# Mutations in a minibinder against the tellurite resistance protein TerB

The binding site on TerB from Prevotellaceae poses a problem of mixed chemistry. Its largely helical surface places aliphatic side chains and glycines close to charged residues, so a binder must cover nonpolar patches while leaving nearby charges solvated or paired. Here a 93-residue minibinder is varied by a script, each mutant being made from the running best. All structures are computed, and every change in binding comes from how a structure prediction model rates that mutant's interface, not from measurement.

Target sequence, possibly one domain of the protein: MEKIIQVVRLMAKTGLFFASVDGIYQERERQYINDYVSGIEQIGDITPELKGEVYGTLNRKFTLDEIISDTRNLLDGFHEMERLSILKGIRSFITKVMNADGHVHPLEHENYKLWKLAFGLQ

Starting binder: RIFKVKLIDLDDGEEEEFIFEAKVKDEDESRESYEKSIIRAVKLILILFLPIGESYKAEVYADDDDDDDVVATIEVKKEGNKFHVDIRLYPIQ

The two are predicted to dock like this:
């Protein structure tokens, strides 16, 4: 259960990071967090504390290095056989967040390439 | 033991395979421990894929070399602004 909560935290930060471009997309960032909370509430494991933490990500800015470091720390808590599957899920999530409005900013694309390189992904 | 998950995108039919761990699969372990491992795999799939507004189906297989042994299914359908999630666990006997 604790590992699942850590995945939720990482997904909130990662999605927010790849949804934002220079702060111009504040409404896009809020919409992402609202959609994420609405989706995971249907699973039935979200607590008021976790929900508040996910909404709290809107008060922070993240660097790509922080996202990569957080992802590596998460994977250390999972068995080696699961790590590729989690990374593939996060990759799929990133691409969908970046393409949500049918346009991808060049900075988002460059960050995505660097993220993939950090984990040896295509 | 591992669980293999086949994820099927219901919009374009693309399939992808994922692997998750079943730490409690043991001949002496309780049935509850086995079912908790299946539920863990189901929740990980939901957390990774549900929030992005996709319609999909996931089939969870036990790693006993029998591709006919589906132990769980997840169906997610987007209906307007809401999601319908249908999770089914199948008996192992």
């Amino acid at each position: 259960m604790e590992k699942i909560i850590q995945v939720v935290r990482l997904m909130a930060k990662t999605g927010l990071f790849f949804a934002s471009v220079d702060g111009i997309y504040q409404e896009r960032e809020r919409q992402y967090i609202n959609d994420y909370v609405s989706g995971i509430e249907q699973i039935g494991d979200i607590t008021p504390e976790l929900k508040g933490e996910v909404y709290g990500t809107l008060n922070r800015k993240f660097t790509l290095d922080e996202i990569i470091s957080d992802t590596r720390n998460l994977l250390d808590g999972f068995h080696e056989m699961e790590r590729l599957s989690i990374l593939k899920g996060i990759r799929s999530f990133i691409t969908k967040v970046m393409n949500a409005d049918g346009h991808v900013h060049p900075l988002e694309h460059e960050n995505y390439k660097l993220w993939k390189l950090a984990f040896g992904l295509q | 033991r591992i669980f293999k998950v086949k994820l099927i995108d219901l919009d374009d039919g693309e399939e992808e395979e994922f692997i998750f761990e079943a730490k409690v699969k043991d001949e002496d372990e309780s049935r509850e421990s086995y079912e908790k491992s299946i539920i863990r795999a189901v929740k990980l799939i939901l957390i990774l894929f549900l929030p992005i507004g996709e319609s999909y189906k996931a089939e969870v297989y036990a790693d006993d070399d029998d591709d006919d042994d589906v132990v769980a299914t997840i169906e997610v359908k987007k209906e307007g602004n809401k999601f319908h999630v249908d999770i089914r666990l199948y008996p192992i006997q």

## Glu16→Leu and Lys23→Tyr

Glu16→Leu with Lys23→Tyr leaves predicted affinity essentially unchanged. On the binder's second strand, Glu16 only grazes target Lys88 and Arg91, and leucine lies just as loosely against target Ser92. In the following loop, tyrosine removes a positive charge near target Lys3 but scarcely reaches target His79. Elsewhere, new salt bridges to target Lys96 may offset packing lost by binder Phe18, Phe20 and Phe49. The starting design remains the running best.

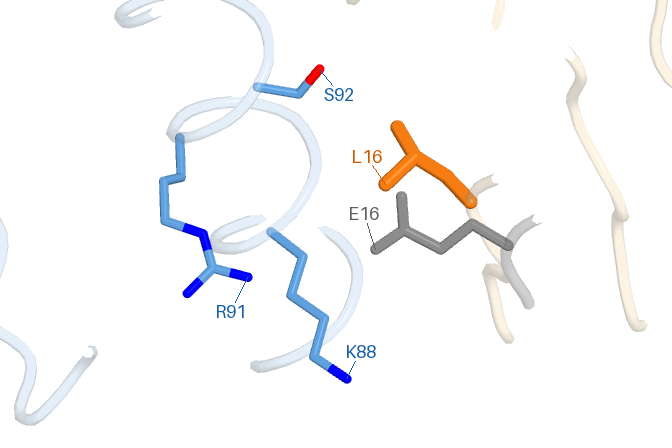
Glu16→Leu beside target Lys88, Arg91 and Ser92, with the old side chain gray, the new one orange and target residues blue. In every panel, a dashed line is a polar contact in that particular model; the text counts only contacts that most of the models share.

## Lys23→Asp and Val70→Leu

The mutant carrying Lys23→Asp and Val70→Leu is expected to enhance affinity. Aspartate reverses the loop charge that sat near target Lys3 and makes only glancing contact with target His79. Binder position 70, on the fourth strand, has no persistent target contact with either side chain. Relief of repulsion is plausible, but tyrosine also removed the positive charge without a net gain, so the negative charge or the accompanying mutations may matter. Both mutations are carried forward.

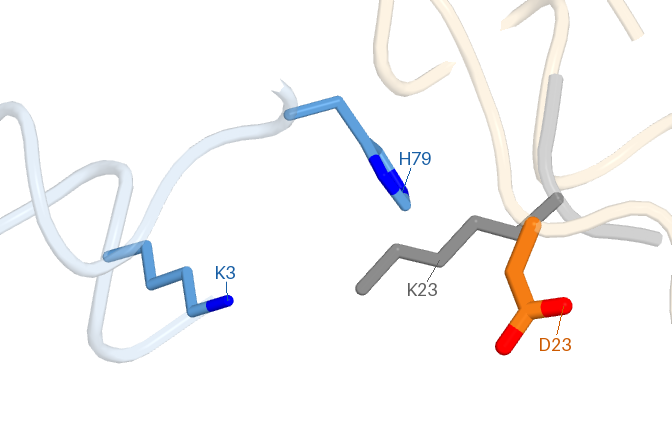
Lys23→Asp with target Lys3 and His79.

## Arg40→Phe and Leu44→Asp

Combining Arg40→Phe and Leu44→Asp gives a mutant far inferior by the score. Both sit on the binder's helix. Arg40 forms a salt bridge with target Glu82, whereas phenylalanine merely brushes target Met1. Leu44 rests against target Ile4 and Phe78, while aspartate retains only Ile4, and the binder shifts on the target. Breaking an ion pair and pressing a carboxylate against a nonpolar patch could each be costly. Neither mutation is kept.

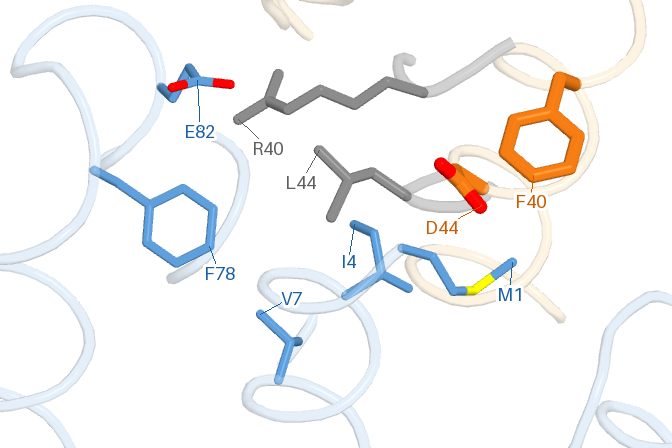
Leu44→Asp and Arg40→Phe with target Met1, Ile4, Val7, Phe78 and Glu82.

## Glu17→Asp and Ala22→Ser

With Glu17→Asp and Ala22→Ser, the design is superior to the running best by the score. Two marginal contacts become backbone hydrogen bonds: Asp17, on the second strand, bonds to target Lys88, and Ser22, in the next loop, to target His79. Because these bonds involve backbone, the small polar residues may help by settling this segment against the target, though their contributions cannot be separated. Both join the running best.

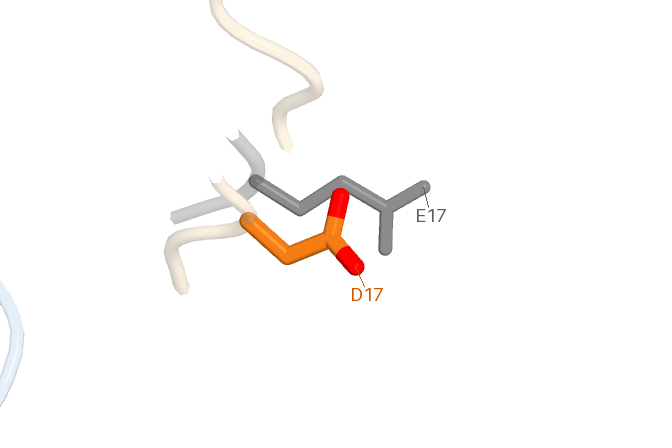
Glu17→Asp, with no target residue near enough to be drawn.

## Leu48→Glu and Phe83→Met

Leu48→Glu together with Phe83→Met is expected to reduce affinity sharply. In the running best, helical Leu48 lies against target Ile86 and Gly89, and Phe83 on the fifth strand covers target Gly39. The mutant cannot be placed reliably on the target, so its contacts are unknown. A likely cause is the cost of stripping water from glutamate where no countercharge awaits it. The pair is discarded.

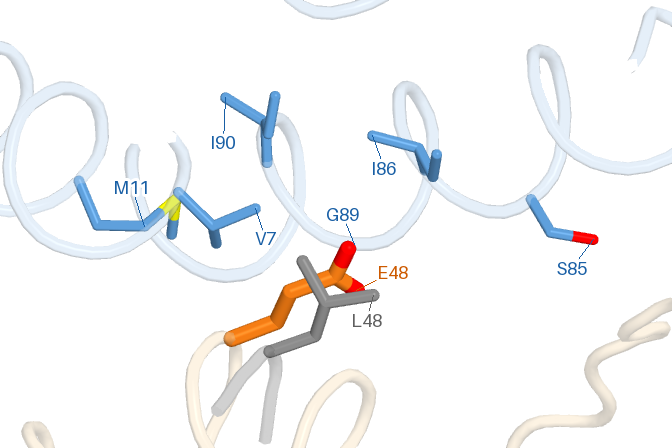
Leu48→Glu among target Val7, Met11, Ile86, Gly89 and Ile90.

## Phe18→Tyr and Leu50→Lys

By the score, Phe18→Tyr with Leu50→Lys is about level with the running best. Tyrosine preserves the second strand's packing against target Ser85 and Lys88. In the loop after the binder's helix, lysine trades leucine's contacts with target Tyr36, Gly39 and Ile40 for a hydrogen bond to the Gly39 backbone. That bond, and new packing by binder Lys43, may compensate for the lost nonpolar contact. Neither mutation is adopted.

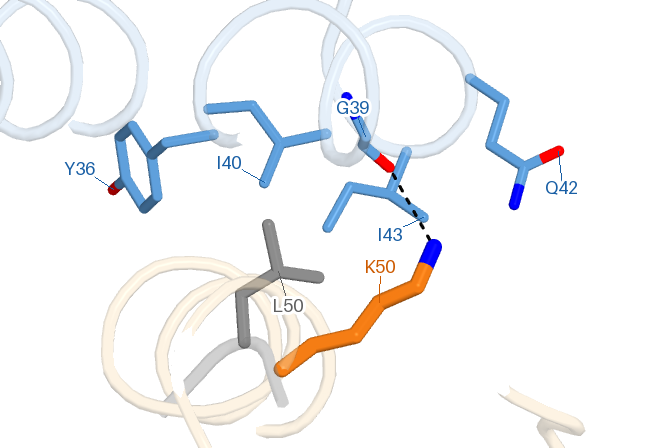
Leu50→Lys beside target Tyr36, Gly39, Ile40, Gln42 and Ile43.

## Leu44→Asp and Lys82→His

The pair Leu44→Asp and Lys82→His is expected to reduce affinity greatly. Aspartate gives up leucine's packing with target Ile4 and Phe78, hardly reaching the former, and binder Ser22 and Asp23 lose their hydrogen bonds to target His79. Binder position 82 skims target Gln42 before and after. Two large losses now share Asp44, which suggests that this patch tolerates a carboxylate poorly, although the mutation is never tested alone. The running best stands.

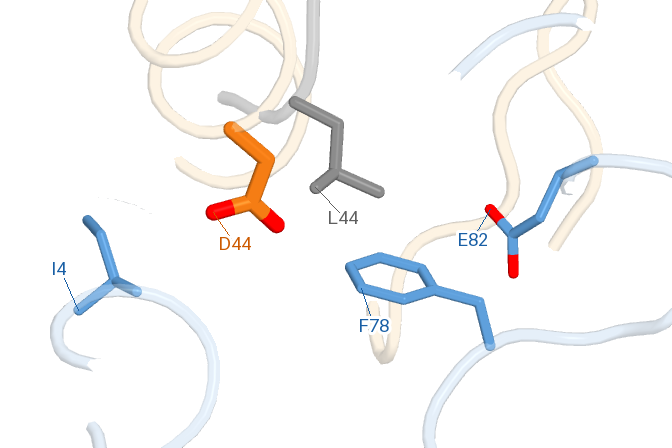
Leu44→Asp with target Ile4, Phe78 and Glu82.

## Lys43→Arg and Ile52→His

Introducing Lys43→Arg and Ile52→His makes little difference to predicted affinity. On the binder's helix, Lys43 is only loosely engaged, whereas arginine forms salt bridges with target Glu2 and Asp45 and lies against target Ile4. In the loop, Ile52 contacts target Tyr32, but histidine only grazes target Ser92 and Lys96. The changes may cancel, or the salt bridges may be worth little in competition with water. Neither is retained.

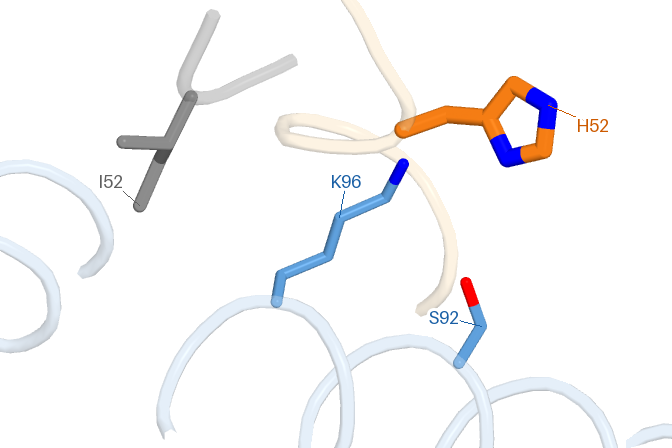
Ile52→His near target Ser92 and Lys96, with the old binder superimposed on the new pose.

## Ile2→Leu and Leu44→Tyr

Ile2→Leu plus Leu44→Tyr is inferior by the score. On the first strand, leucine fails to maintain isoleucine's contact with target Met81. Tyr44 still meets target Ile4 and Phe78, while binder Ser22 loses its bond to target His79. An aromatic ring seems to suit this patch better than aspartate, but either its bulk or the lost Met81 contact could explain the decline. Both mutations are dropped.

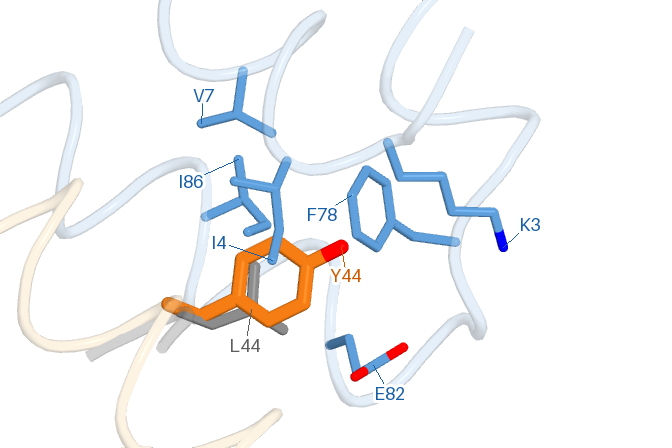
Leu44→Tyr among target Lys3, Ile4, Val7, Phe78, Glu82 and Ile86.

## Arg40→Lys and Glu54→Phe

For Arg40→Lys with Glu54→Phe, a large reduction in affinity is expected. Lysine keeps the charge but not the salt bridge to target Glu82, perhaps because it lacks arginine's reach and branched hydrogen-bonding group. Phe54 leans against target Lys96, where the loop glutamate formed an ion pair. A new bridge from binder Asp9 to that lysine evidently does not make up for losing both original bridges and several other contacts. The mutant is set aside.

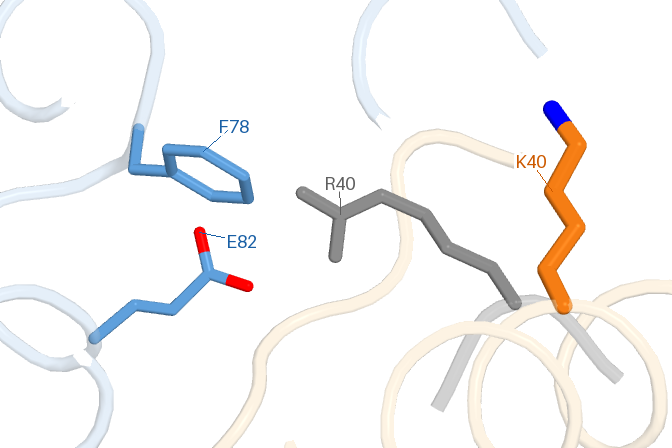
Arg40→Lys with target Phe78 and Glu82.

## Leu48→Glu and Phe83→Lys

Pairing Leu48→Glu with Phe83→Lys yields a design far inferior by the score. Charges replace the nonpolar side chains that cover target Ile86, Gly89 and Gly39, and no dependable model of the complex emerges. The same result with either methionine or lysine at binder position 83 points toward Glu48, but both mutants also lack the Phe83 ring, so its removal may contribute. Neither mutation is carried forward.

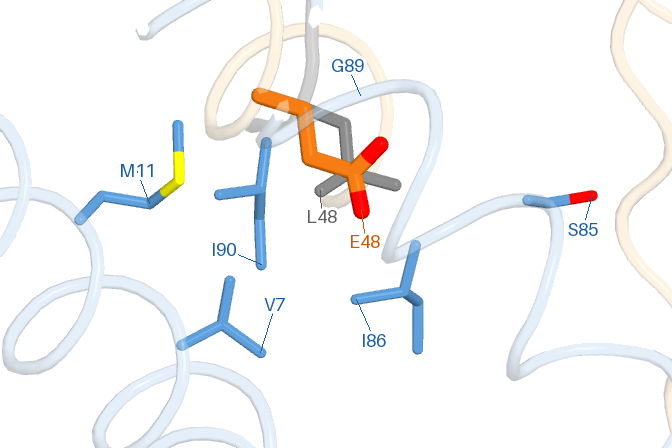
Leu48→Glu with target Val7, Met11, Ser85, Ile86, Gly89 and Ile90.

## Ile19→Met and Phe49→Leu

Ile19→Met and Phe49→Leu are together expected to reduce affinity. Methionine preserves the second strand's contact with target Met81 and its backbone hydrogen bond to target Ser85. At the end of the binder's helix, Leu49 loses phenylalanine's contact with target Gly89. Since glycine has no side chain to meet a partner, a large ring may be needed to reach it, though an effect of Met19 cannot be excluded. The running best is unchanged.

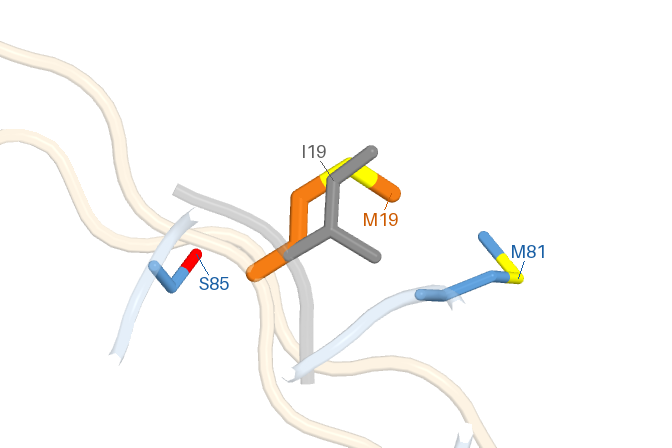
Ile19→Met beside target Met81 and Ser85.

## Leu46→Trp and Ile47→Val

The helix mutations Leu46→Trp and Ile47→Val make the design inferior by the score. Tryptophan contacts target Ile43 as leucine does, gaining no new partner for its size. Valine keeps target Val7 and Val8 and the backbone bond to target Tyr36, but loses target Ile4 and Ile40. Being one carbon smaller than isoleucine, it probably underfills this hydrophobic space. Neither is kept.

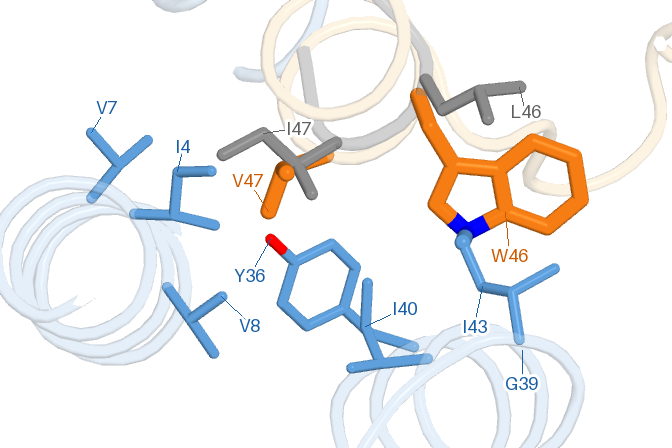
Ile47→Val and Leu46→Trp among target Ile4, Val7, Val8, Tyr36, Ile40 and Ile43.

## Phe18→Leu and Asn81→Lys

After Phe18→Leu and Asn81→Lys, predicted affinity stays about the same. Leucine maintains contact with target Ser85 and Lys88, suggesting that binder position 18 need not be aromatic. At loop position 81, a backbone bond to target Gln42 gives way to light contact with target Gln31 and Asp35. Binder Asp23 gains a salt bridge to target Lys3, which may balance lost contacts, including binder Ser22's bond to target His79. The pair is not adopted.

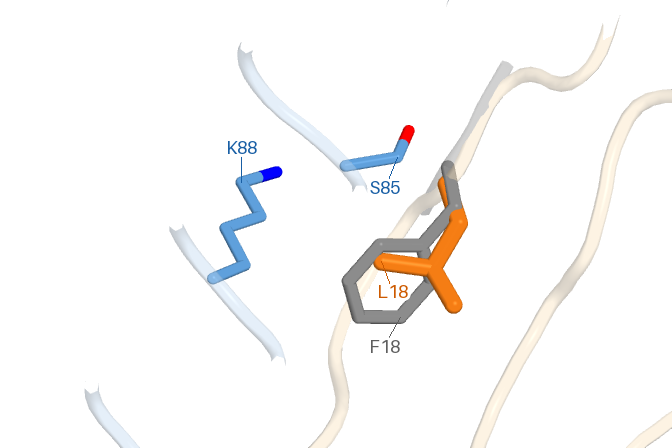
Phe18→Leu with target Ser85 and Lys88.

## Asp17→Asn and Leu46→Ala

The mutant with Asp17→Asn and Leu46→Ala is expected to reduce affinity. Neutral asparagine loses the backbone bond to target Lys88. Alanine still touches target Ile43 but offers less nonpolar surface, and binder Ile47 parts from target Ile40. Either a looser strand or thinner helix packing could be responsible, and both mutations are discarded.

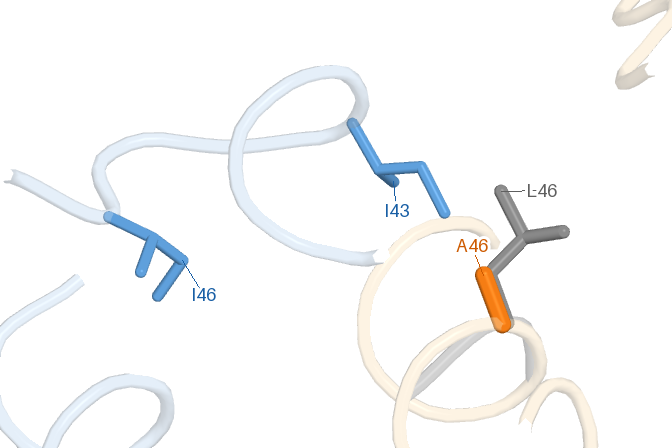
Binder Leu46→Ala beside target Ile43 and Ile46.

## Glu16→Ala and Glu54→Arg

Glu16→Ala with Glu54→Arg is inferior to the running best by the score. Glu16, only marginally engaged when leucine was tried there, now forms salt bridges with target Lys88 and Arg91, and alanine loses both. Arg54 replaces an ion pair with a like charge near target Lys96. Both mutations plausibly weaken the match to this basic stretch of helix, and neither is retained.

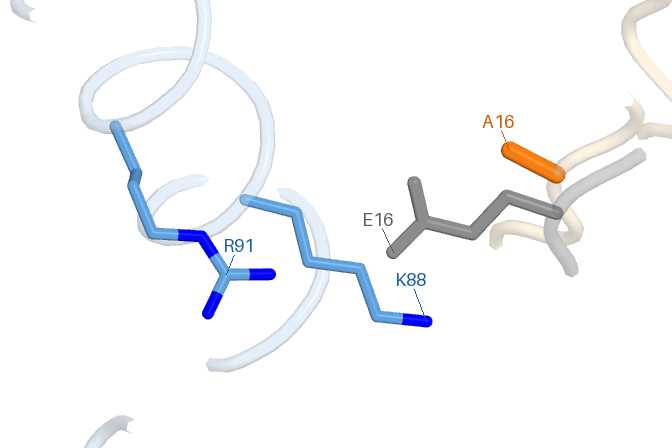
Glu16→Ala with target Lys88 and Arg91.

## The resulting design and the target's preferences

The overall best design carries Glu17→Asp, Ala22→Ser, Lys23→Asp and Val70→Leu. It is far superior to the start by the score, and its interface is predicted with confidence.

Final binder: RIFKVKLIDLDDGEEEDFIFESDVKDEDESRESYEKSIIRAVKLILILFLPIGESYKAEVYADDDDDDDLVATIEVKKEGNKFHVDIRLYPIQ

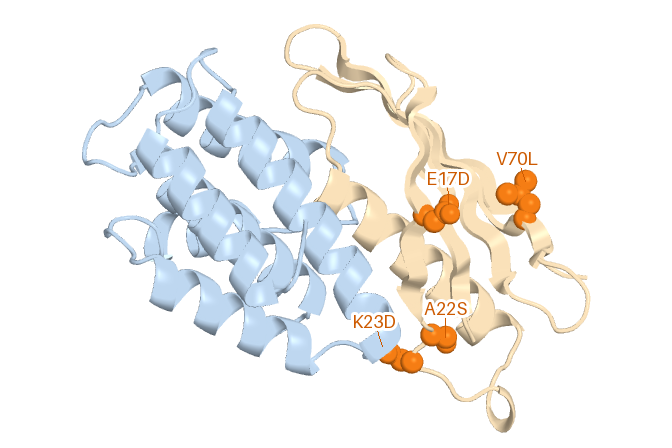
The final complex, with the target pale blue, the binder pale orange and side chains that differ from the start as orange spheres.

As far as paired mutations reveal, the predictions favor a binder helix with a well-filled hydrophobic face. Leu44 meets target Ile4 and Phe78, Leu46 meets target Ile43, Ile47 spans target Ile4, Val7, Val8 and Ile40, and Leu48 and Phe49 cover target Gly89. Around this face they favor complementary charges: Arg40 for target Glu82, Glu16 for target Lys88 and Arg91, and Glu54 for target Lys96. They also favor a strand and loop hydrogen-bonded along the target from His79 to Lys88, with small polar or acidic residues at binder positions 17, 22 and 23.

Binder positions 18, 43, 50, 52 and 81 appear more tolerant. The predictions argue most strongly against carboxylates at binder positions 44 and 48 and against losing the Arg40 and Glu54 salt bridges together. They also disfavor mutants with smaller side chains at 46, 47 or 49, or with a positive charge facing target Lys96.